# Redesigning a nanobody against an inosine/xanthosine triphosphatase

The target is an inosine/xanthosine triphosphatase from Bacteria candidate phyla.

Target sequence: MKFFVASKNPVKINAVISAIKKEFPNSSVEGFEVDSAVSAQPMSDEETRQGALNRAKNLRVLLIKQEVIEPKEEVLCIGLEGGVFHPDFAKSKNELWSTVWAVAIDHNNQSYFSNGARFPSPQFLSDMILAGEEMGPALGRHLQDPDLRKKSGMIGFITNHFTNRTDEYESVVKIAIGLWYGRDCVLTK

Starting nanobody, numbered sequentially along the chain: QVQLQESGGGLVQAGGSLRLSCAASGSTRNILFTGWYRQAPGKEREFVAGIAYLGDTKYADSVKGRFTISRDNDTVYLQMNSLKPEDTAVYYCAASTNADADSRGSIDYWGQGTQVTVSS

Predicted complex (target, then binder):
């Protein structure tokens, strides 16, 4: 089984590797840079979901155009997108929450979506993002730690390393791939 | 580093036909969508037709049934039949790294445009 990731970001690639390790120990995982066709800092849940979908779709087309895969070859193309949104239950219009979306697209062009746990961003970081900064660089500058995106991310910082960005992405993408894996379980009679 | 070169524009009588060509050159490996937009004097640029690398096509309602988009390698064609005076515009080739680019928000590269004039 071959898995392709719509990013060259090691955190996203490693998240997919970890998510499939048990069920697909001999599979390959390869990342390619593609267009999300949304803002570099998605500012809504819908924009974040659309970015993940666009990445997976553009990846599949790119792989076919570059002859990395045949059009009907059984592979999975994986899109992962992080962003922020303003939830309806927020007490302030300046309160932003983190959201992550995963999409798996199979050889029949069928999409399988997953959304991760949602949690509030610290107010100082929300203020920087509302001023036009991207999440990762803003946090990296605030902490003077440029490696944060590759290892811990915002979630690693705010949880005092109880968890990290790779674990966050892994949980989301595992469900998206899992929905594909179990697709025949929901067939009706 | 993508260059788009349009050709095939000109003057034609109403009811006539034209075929526009767009040749892409340079770093085209990441181009997943090519399309045509047009701009009449005093109006905003509008989508006409587009084709994704995998062959999916889209058309504006105003040209559907009269215009046909097609692709041969790095060249995209727009066959324009039953032309009307309201089709008079500068036609721009457009390319995107997004396969679903059917809006102006996703276009990465533009050609210089070719004039199409339809006389009554």
């Amino acid at each position: 089984m071959k898995f392709f990731v719509a990013s060259k970001n090691p955190v996203k690639i490693n998240a997919v590797i970890s998510a499939i390790k048990k069920e697909f120990p001999n599979s390959s995982v390869e990342g390619f840079e593609v267009d999300s066709a949304v803002s570099a800092q998605p500012m809504s849940d819908e924009e974040t979901r659309q970015g993940a979908l666009n990445r997976a779709k553009n990846l599949r087309v790119l792989l076919i155009k570059q002859e990395v895969i045949e059009p009907k070859e059984e592979v999975l193309c994986i899109g992962l997108e992080g962003g922020v949104f303003h939830p309806d239950f927020a007490k302030s219009k300046n309160e932003l929450w983190s959201t992550v979306w995963a999409v798996a697209i199979d050889h029949n062009n069928q999409s399988y979506f997953s959304n991760g746990a949602r949690f509030p961003s610290p107010q100082f970081l929300s203020d920087m993002i509302l001023a036009g900064e991207e999440m990762g660089p803003a946090l990296g500058r605030h902490l003077q730690d440029p490696d944060l995106r590759k290892k811990s991310g915002m979630i690693g910082f705010i949880t005092n390393h109880f968890t990290n960005r790779t674990d966050e992405y892994e949980s989301v993408v595992k469900i998206a791939i899992g929905l594909w894996y179990g697709r025949d379980c929901v067939l009706t009679k | 580093q993508v260059q788009l070169q349009e050709s095939g524009g000109g003057l034609v009588q109403a009811g006539g036909s034209l075929r526009l060509s767009c040749a892409a050159s340079g770093s085209t490996r990441n181009i997943l969508f090519t399309g045509w937009y047009r701009q009449a004097p005093g109006k905003e640029r509008e989508f006409v037709a587009g084709i994704a690398y995998l062959g999916d096509t889209k058309y504006a309602d105003s040209v559907k049934g009269r215009f046909t988009i097609s692709r041969d390698n790095d060249t995209v064609y727009l066959q324009m039949n039953s032309l009307k005076p309201e089709d008079t515009a500068v036609y721009y080739c457009a390319a995107s790294t997004n396969a679903d680019a059917d809006s102006r928000g996703s276009i990465d590269y533009w050609g210089q445009g070719t004039q199409v004039t339809v006389s009554s």

Every structure and outcome here is a computer prediction, and none has been measured.

## Candidate 1: I31L, T97I, N98V

In terms of predicted binding, combining I31L, T97I and N98V is a large step backward from the starting parent sequence. In the parent, CDR1's Ile31 makes a backbone hydrogen bond to target Lys65, while CDR3's Thr97 and Asn98 hydrogen-bond to target Asp35 and Asn58. The candidate has no reliable pose. Losing the polar CDR3 side chains is a plausible cause, though no replacement is isolated.

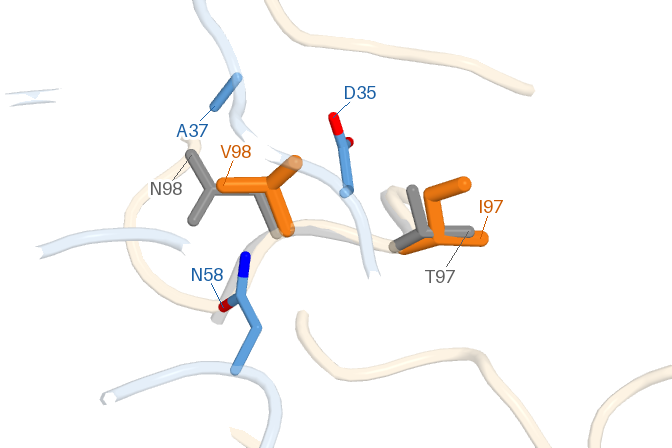
N98V and T97I laid onto the parent's pose near target Asp35, Ala37 and Asn58, with old side chains gray, new ones orange and target residues blue. In every panel, a dashed line is a polar contact in that particular model; some don't hold up in repeat predictions, and the text doesn't count them.

## Candidate 2: T28S, L32I, A99P

With T28S, L32I and A99P, predicted binding is sharply diminished, and the nanobody cannot be placed with confidence. In the parent, Leu32 rests against target Asn58, Val61 and Leu62, while the backbones of Thr28 and Ala99 hydrogen-bond to target Lys65 and Asn58. Proline lacks an amide hydrogen and restricts the backbone, so it may disturb CDR3, but the other replacements could also contribute.

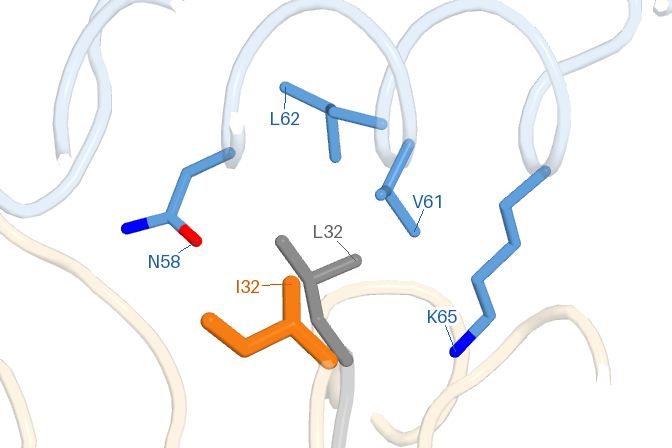
L32I laid onto the parent's pose near target Asn58, Val61, Leu62 and Lys65.

## Candidate 3: L54V

The L54V variant will presumably bind on par with the parent sequence. In CDR2, both leucine and the shorter valine lie against Val61 and Ile64 on a target helix, suggesting that either suits this hydrophobic patch. The parent is kept.

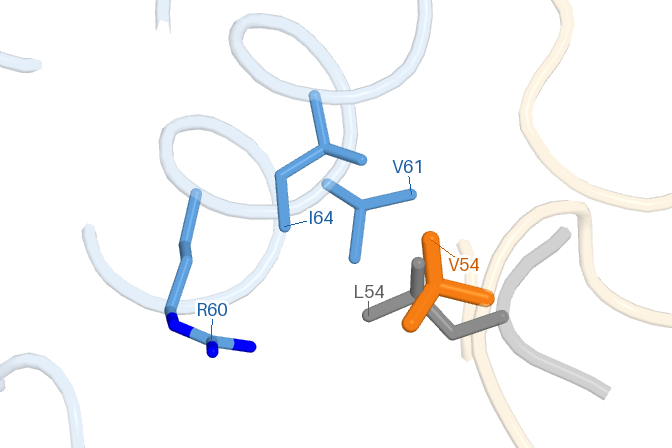
L54V beside target Arg60, Val61 and Ile64.

## Candidate 4: R29P, Y53W, D100Y

Assuming the binder acquires R29P, Y53W and D100Y, the complex is expected to be less stable. The parent's Arg29 only grazes the target, Tyr53 leans on target Val61 and Lys65, and Asp100 forms a salt bridge with target Lys57. No dependable pose emerges. Tyrosine cannot supply that charge pairing, although the stiff proline or bulky tryptophan might matter as much.

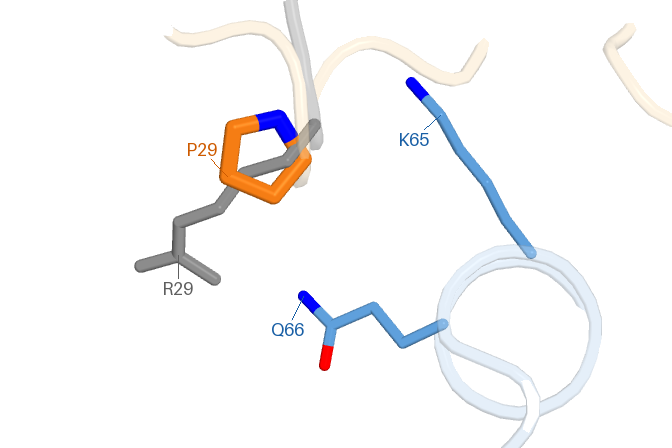
R29P with target Lys65 and Gln66.

## Candidate 5: A99V

For predicted binding, A99V is an improvement over the parent sequence. Valine keeps this CDR3 position's backbone hydrogen bond to target Asn58, while alanine's packing against target Val61 is no longer seen. The contacts do not explain the gain; perhaps the branched side chain steadies the loop. This candidate becomes the parent.

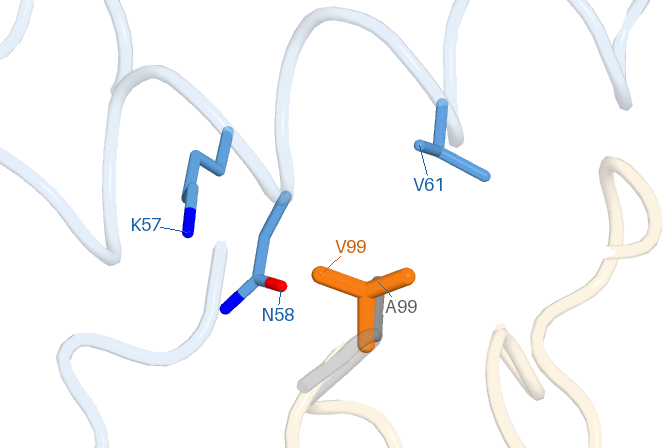
A99V beside target Lys57, Asn58 and Val61.

## Candidate 6: A52S, S106L, D108K

In the mutant carrying A52S, S106L and D108K, modelled binding is enhanced. CDR3's Asp108 sat close to another negative charge, target Asp35, and Lys108 turns that pairing into a salt bridge. Leu106 reaches target Ala37, where serine made no lasting contact. Binder position 52 has no steady contact either way, and binder Asn30 loses a hydrogen bond to target Gln66.

Both the charge reversal and the added packing are plausible contributors, but their shares cannot be separated. All three replacements are carried forward.

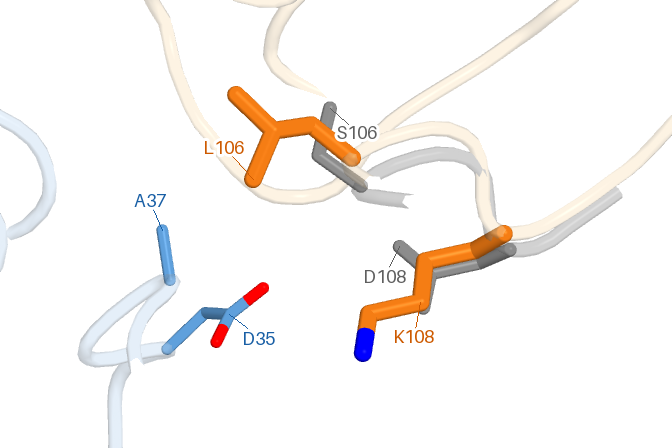
D108K and S106L beside target Asp35 and Ala37.

## Candidate 7: N98M

The N98M variant will presumably bind far more weakly than the parent sequence. Methionine spreads across target Asp35, Ala37, Asn54 and Asn58 but gives up asparagine's hydrogen bond to Asn58. Binder Asn30 regains its bond to target Gln66 without rescuing the result. This polar site seems to value the amide above broader packing.

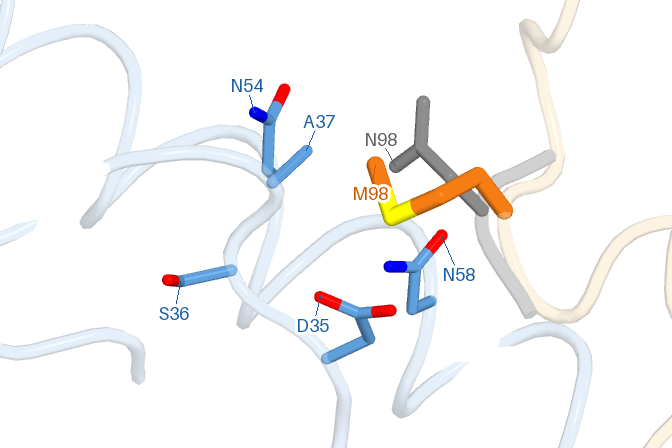
N98M among target Asp35, Ser36, Ala37, Asn54 and Asn58.

## Candidate 8: T97I

If the binder acquires T97I, the complex is predicted to be about as stable as before. Isoleucine touches target Asp35 but cannot reproduce threonine's hydrogen bond. Compensation may explain the tie: binder Asn98 now packs against and hydrogen-bonds to Asp35, and binder Asn30 bonds to target Gln66. Thr97 stays.

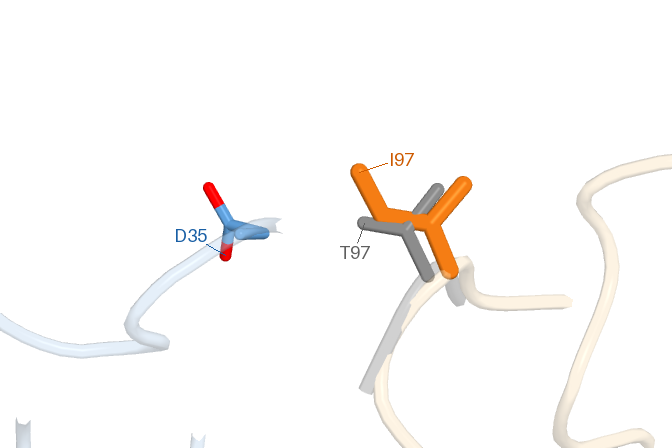
T97I beside target Asp35.

## Candidate 9: I31V

In terms of computed binding, I31V is neither a gain nor a loss. This CDR1 residue hydrogen-bonds to target Lys65 through its backbone, which the smaller valine does too. The parent keeps Ile31.

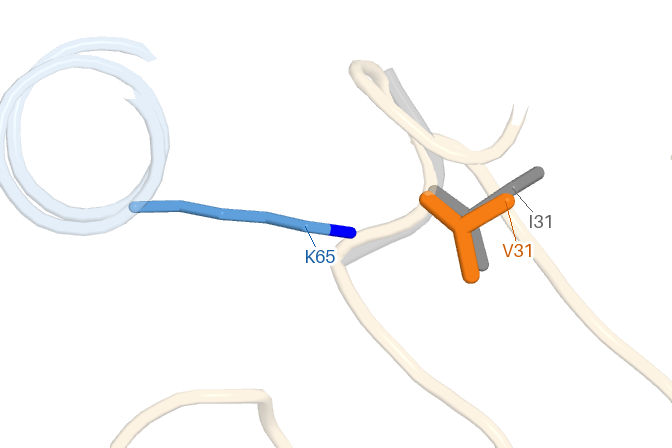
I31V beside target Lys65.

## Candidate 10: T97V

For mutant T97V, predicted binding is preserved. Valine resembles threonine without the hydroxyl, and it merely brushes target Asp35 and Asn58. Again binder Asn98 takes up the bond to Asp35 and binder Asn30 bonds to target Gln66, so the hydroxyl appears dispensable in this setting. The parent is unchanged.

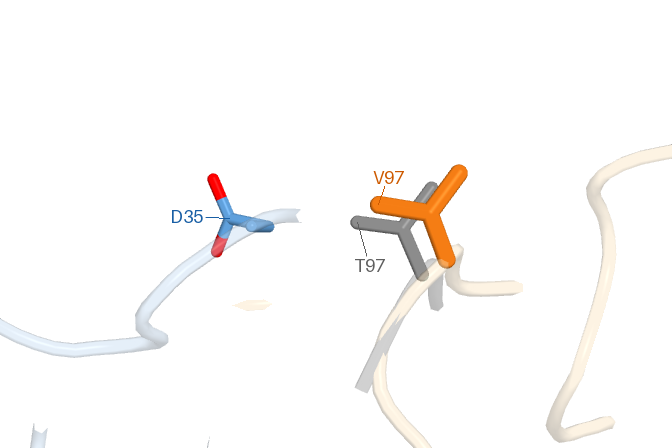
T97V beside target Asp35.

## Candidate 11: N30D, F33W, N98L

The N30D, F33W, N98L variant is expected to bind much more weakly than the parent sequence. In CDR1, position 30 still skims target Leu62 and Gln66, and position 33 still makes no steady contact. Leu98 rests on target Asp35 and Ala37 without the bond to Asn58, and binder Leu106 loses its hold on Ala37. The resemblance to N98M points toward position 98, without clearing the other replacements.

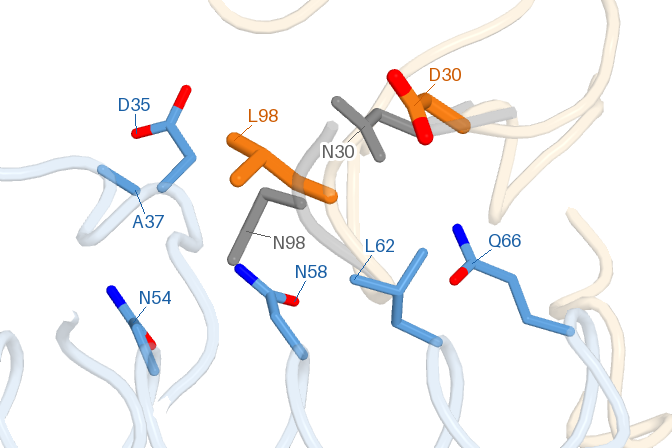
N98L and N30D with target Asp35, Ala37, Asn54, Asn58, Leu62 and Gln66.

## Candidate 12: N98F

Should the binder acquire N98F, the modelled complex will be far less stable. The ring lies against target Ala37, Asn54 and Asn58 but cannot replace asparagine's hydrogen bond. New contacts elsewhere, from binder Asn30 to target Gln66, Leu32 to target Lys65 and the Thr97 backbone to target Asn58, fail to compensate. This second isolated replacement strengthens the case for the amide.

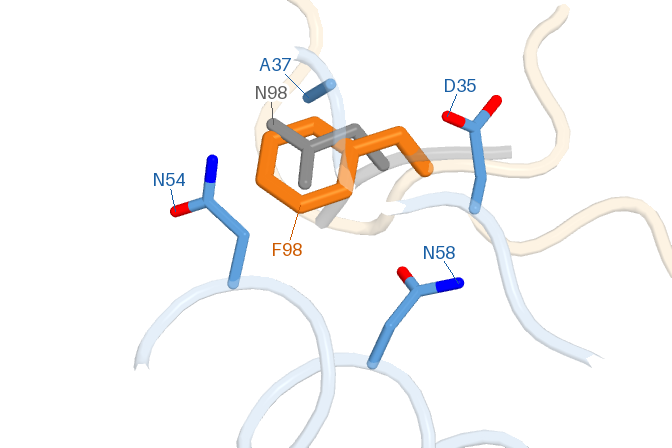
N98F among target Asp35, Ala37, Asn54 and Asn58.

## Candidate 13: L54I, N98I, L106M

As far as predicted binding goes, L54I with N98I and L106M is a step backward. Ile54 still covers target Val61 and Ile64. Ile98 touches target Asp35 and Ala37 but forfeits the Asn58 bond, and Met106 drops leucine's contact with Ala37. Binder Tyr53 also leaves target Val61 and Thr97 loses its bond to target Asp35, though Asn30 gains one to target Gln66. A loosened CDR3 is a likely explanation.

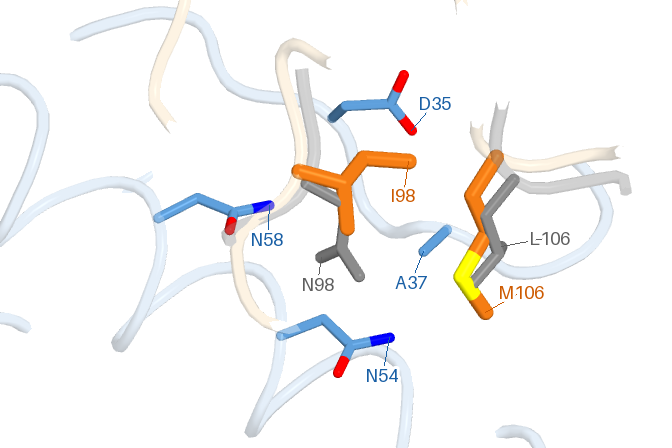
N98I and L106M near target Asp35, Ala37, Asn54 and Asn58.

## Candidate 14: T34M, L54V, R104E

With T34M, L54V and R104E, computed binding is enhanced. Binder positions 34 and 104 make no steady target contact before or after, and Val54 keeps the packing on target Val61 and Ile64. Framework Asp74 gains a salt bridge with target Lys65, while binder Tyr53 loses contact with Val61.

L54V alone was neutral in an earlier parent, so the gain may be indirect, perhaps through loop shape or overall charge. All three replacements enter the parent sequence.

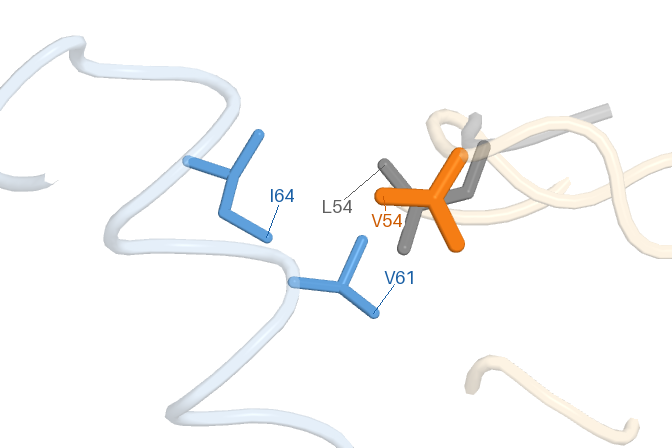
L54V beside target Val61 and Ile64.

## Candidate 15: N30S, Y53F, E104L

The N30S, Y53F, E104L variant will presumably match the parent sequence in binding. Ser30 remains at the fringe, brushing target Leu62 but no longer Gln66, and position 104 still has no steady contact. Phe53 lies against target Lys65 as tyrosine does, suggesting that the hydroxyl is unnecessary. None of these replacements is adopted.

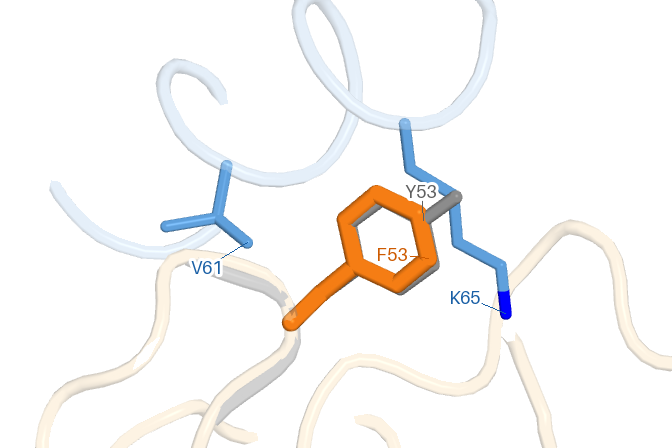
Y53F beside target Val61 and Lys65.

## Candidate 16: R29L, Y53S, N98L

Assuming the binder takes on R29L, Y53S and N98L, the complex is predicted to be much less stable. Arg29 hydrogen-bonds to target Gln66 in this parent, whereas leucine only grazes the helix. Ser53 still touches target Lys65. As in candidate 11, Leu98 lacks the bond to target Asn58 and binder Leu106 slips off target Ala37. That repetition implicates N98L, though the other changes may add to the loss.

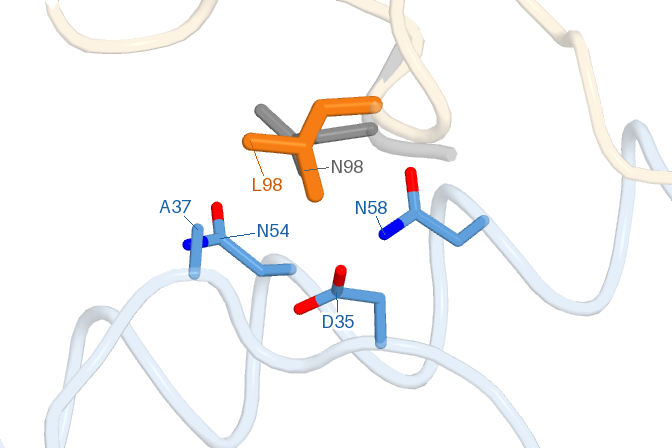
N98L among target Asp35, Ala37, Asn54 and Asn58.

## Candidate 17: N30P

In terms of predicted binding, N30P is a large setback, leaving no trustworthy pose. Asn30 has only glancing contact with target Leu62 and Gln66, which does not explain the drop. Proline may instead distort CDR1, where the backbones of Thr28 and Ile31 bond to target Lys65.

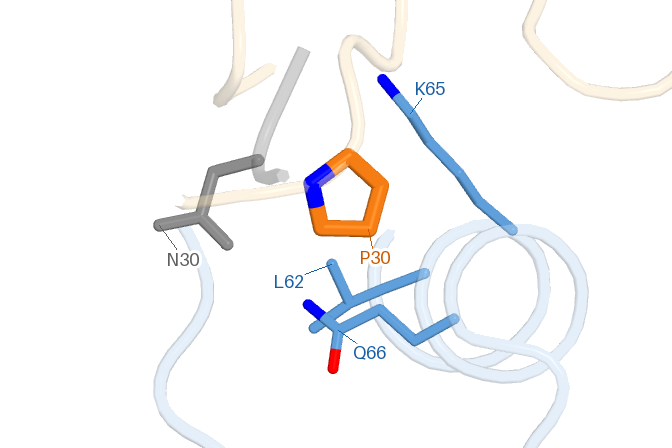
N30P laid onto the parent's pose near target Leu62, Lys65 and Gln66.

## The resulting design and what the target wants

Candidate 14 is the best overall, with a confidently modelled interface and far better predicted binding than the start. It carries T34M, A52S, L54V, A99V, R104E, S106L and D108K.

Final sequence: QVQLQESGGGLVQAGGSLRLSCAASGSTRNILFMGWYRQAPGKEREFVAGISYVGDTKYADSVKGRFTISRDNDTVYLQMNSLKPEDTAVYYCAASTNVDADSEGLIKYWGQGTQVTVSS

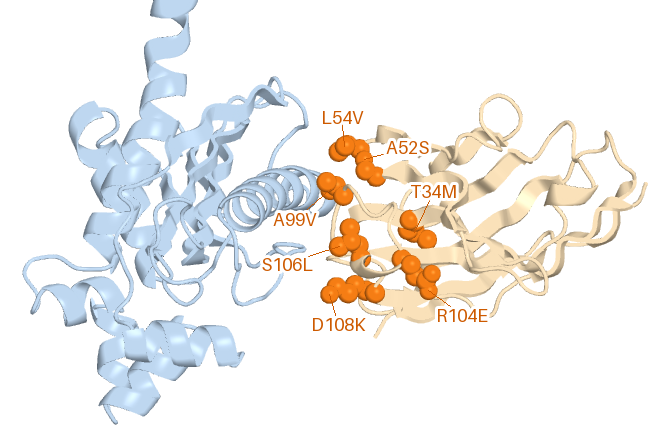
The whole final complex, with the target pale blue, the binder pale orange and side chains that differ from the start as orange spheres.

The predictions favor a binder that pairs the target's charges: Asp100 with target Lys57, framework Asp74 with target Lys65, and Lys108 with target Asp35. They also favor aliphatic packing, with Leu32 on target Asn58, Val61 and Leu62, Val54 on target Val61 and Ile64, and Leu106 on target Ala37. In the final model, binder Val99 packs against target Lys57, Asn58 and Val61 while keeping its backbone bond to Asn58.

The clearest preference is for binder Asn98, hydrogen-bonded to target Asn58. CDR1 appears to need a shape that keeps its backbone bonds to target Lys65, with Arg29 reaching target Gln66. There is more freedom at binder position 31 (isoleucine or valine), 53 (tyrosine or phenylalanine) and 97 (threonine, isoleucine or valine).

The predictions argue against hydrophobic side chains at binder position 98, even when they add contacts, and against proline at position 30. Proline at 29 or 99 and an acid at 108 are also suspect, although those were changed only in combination.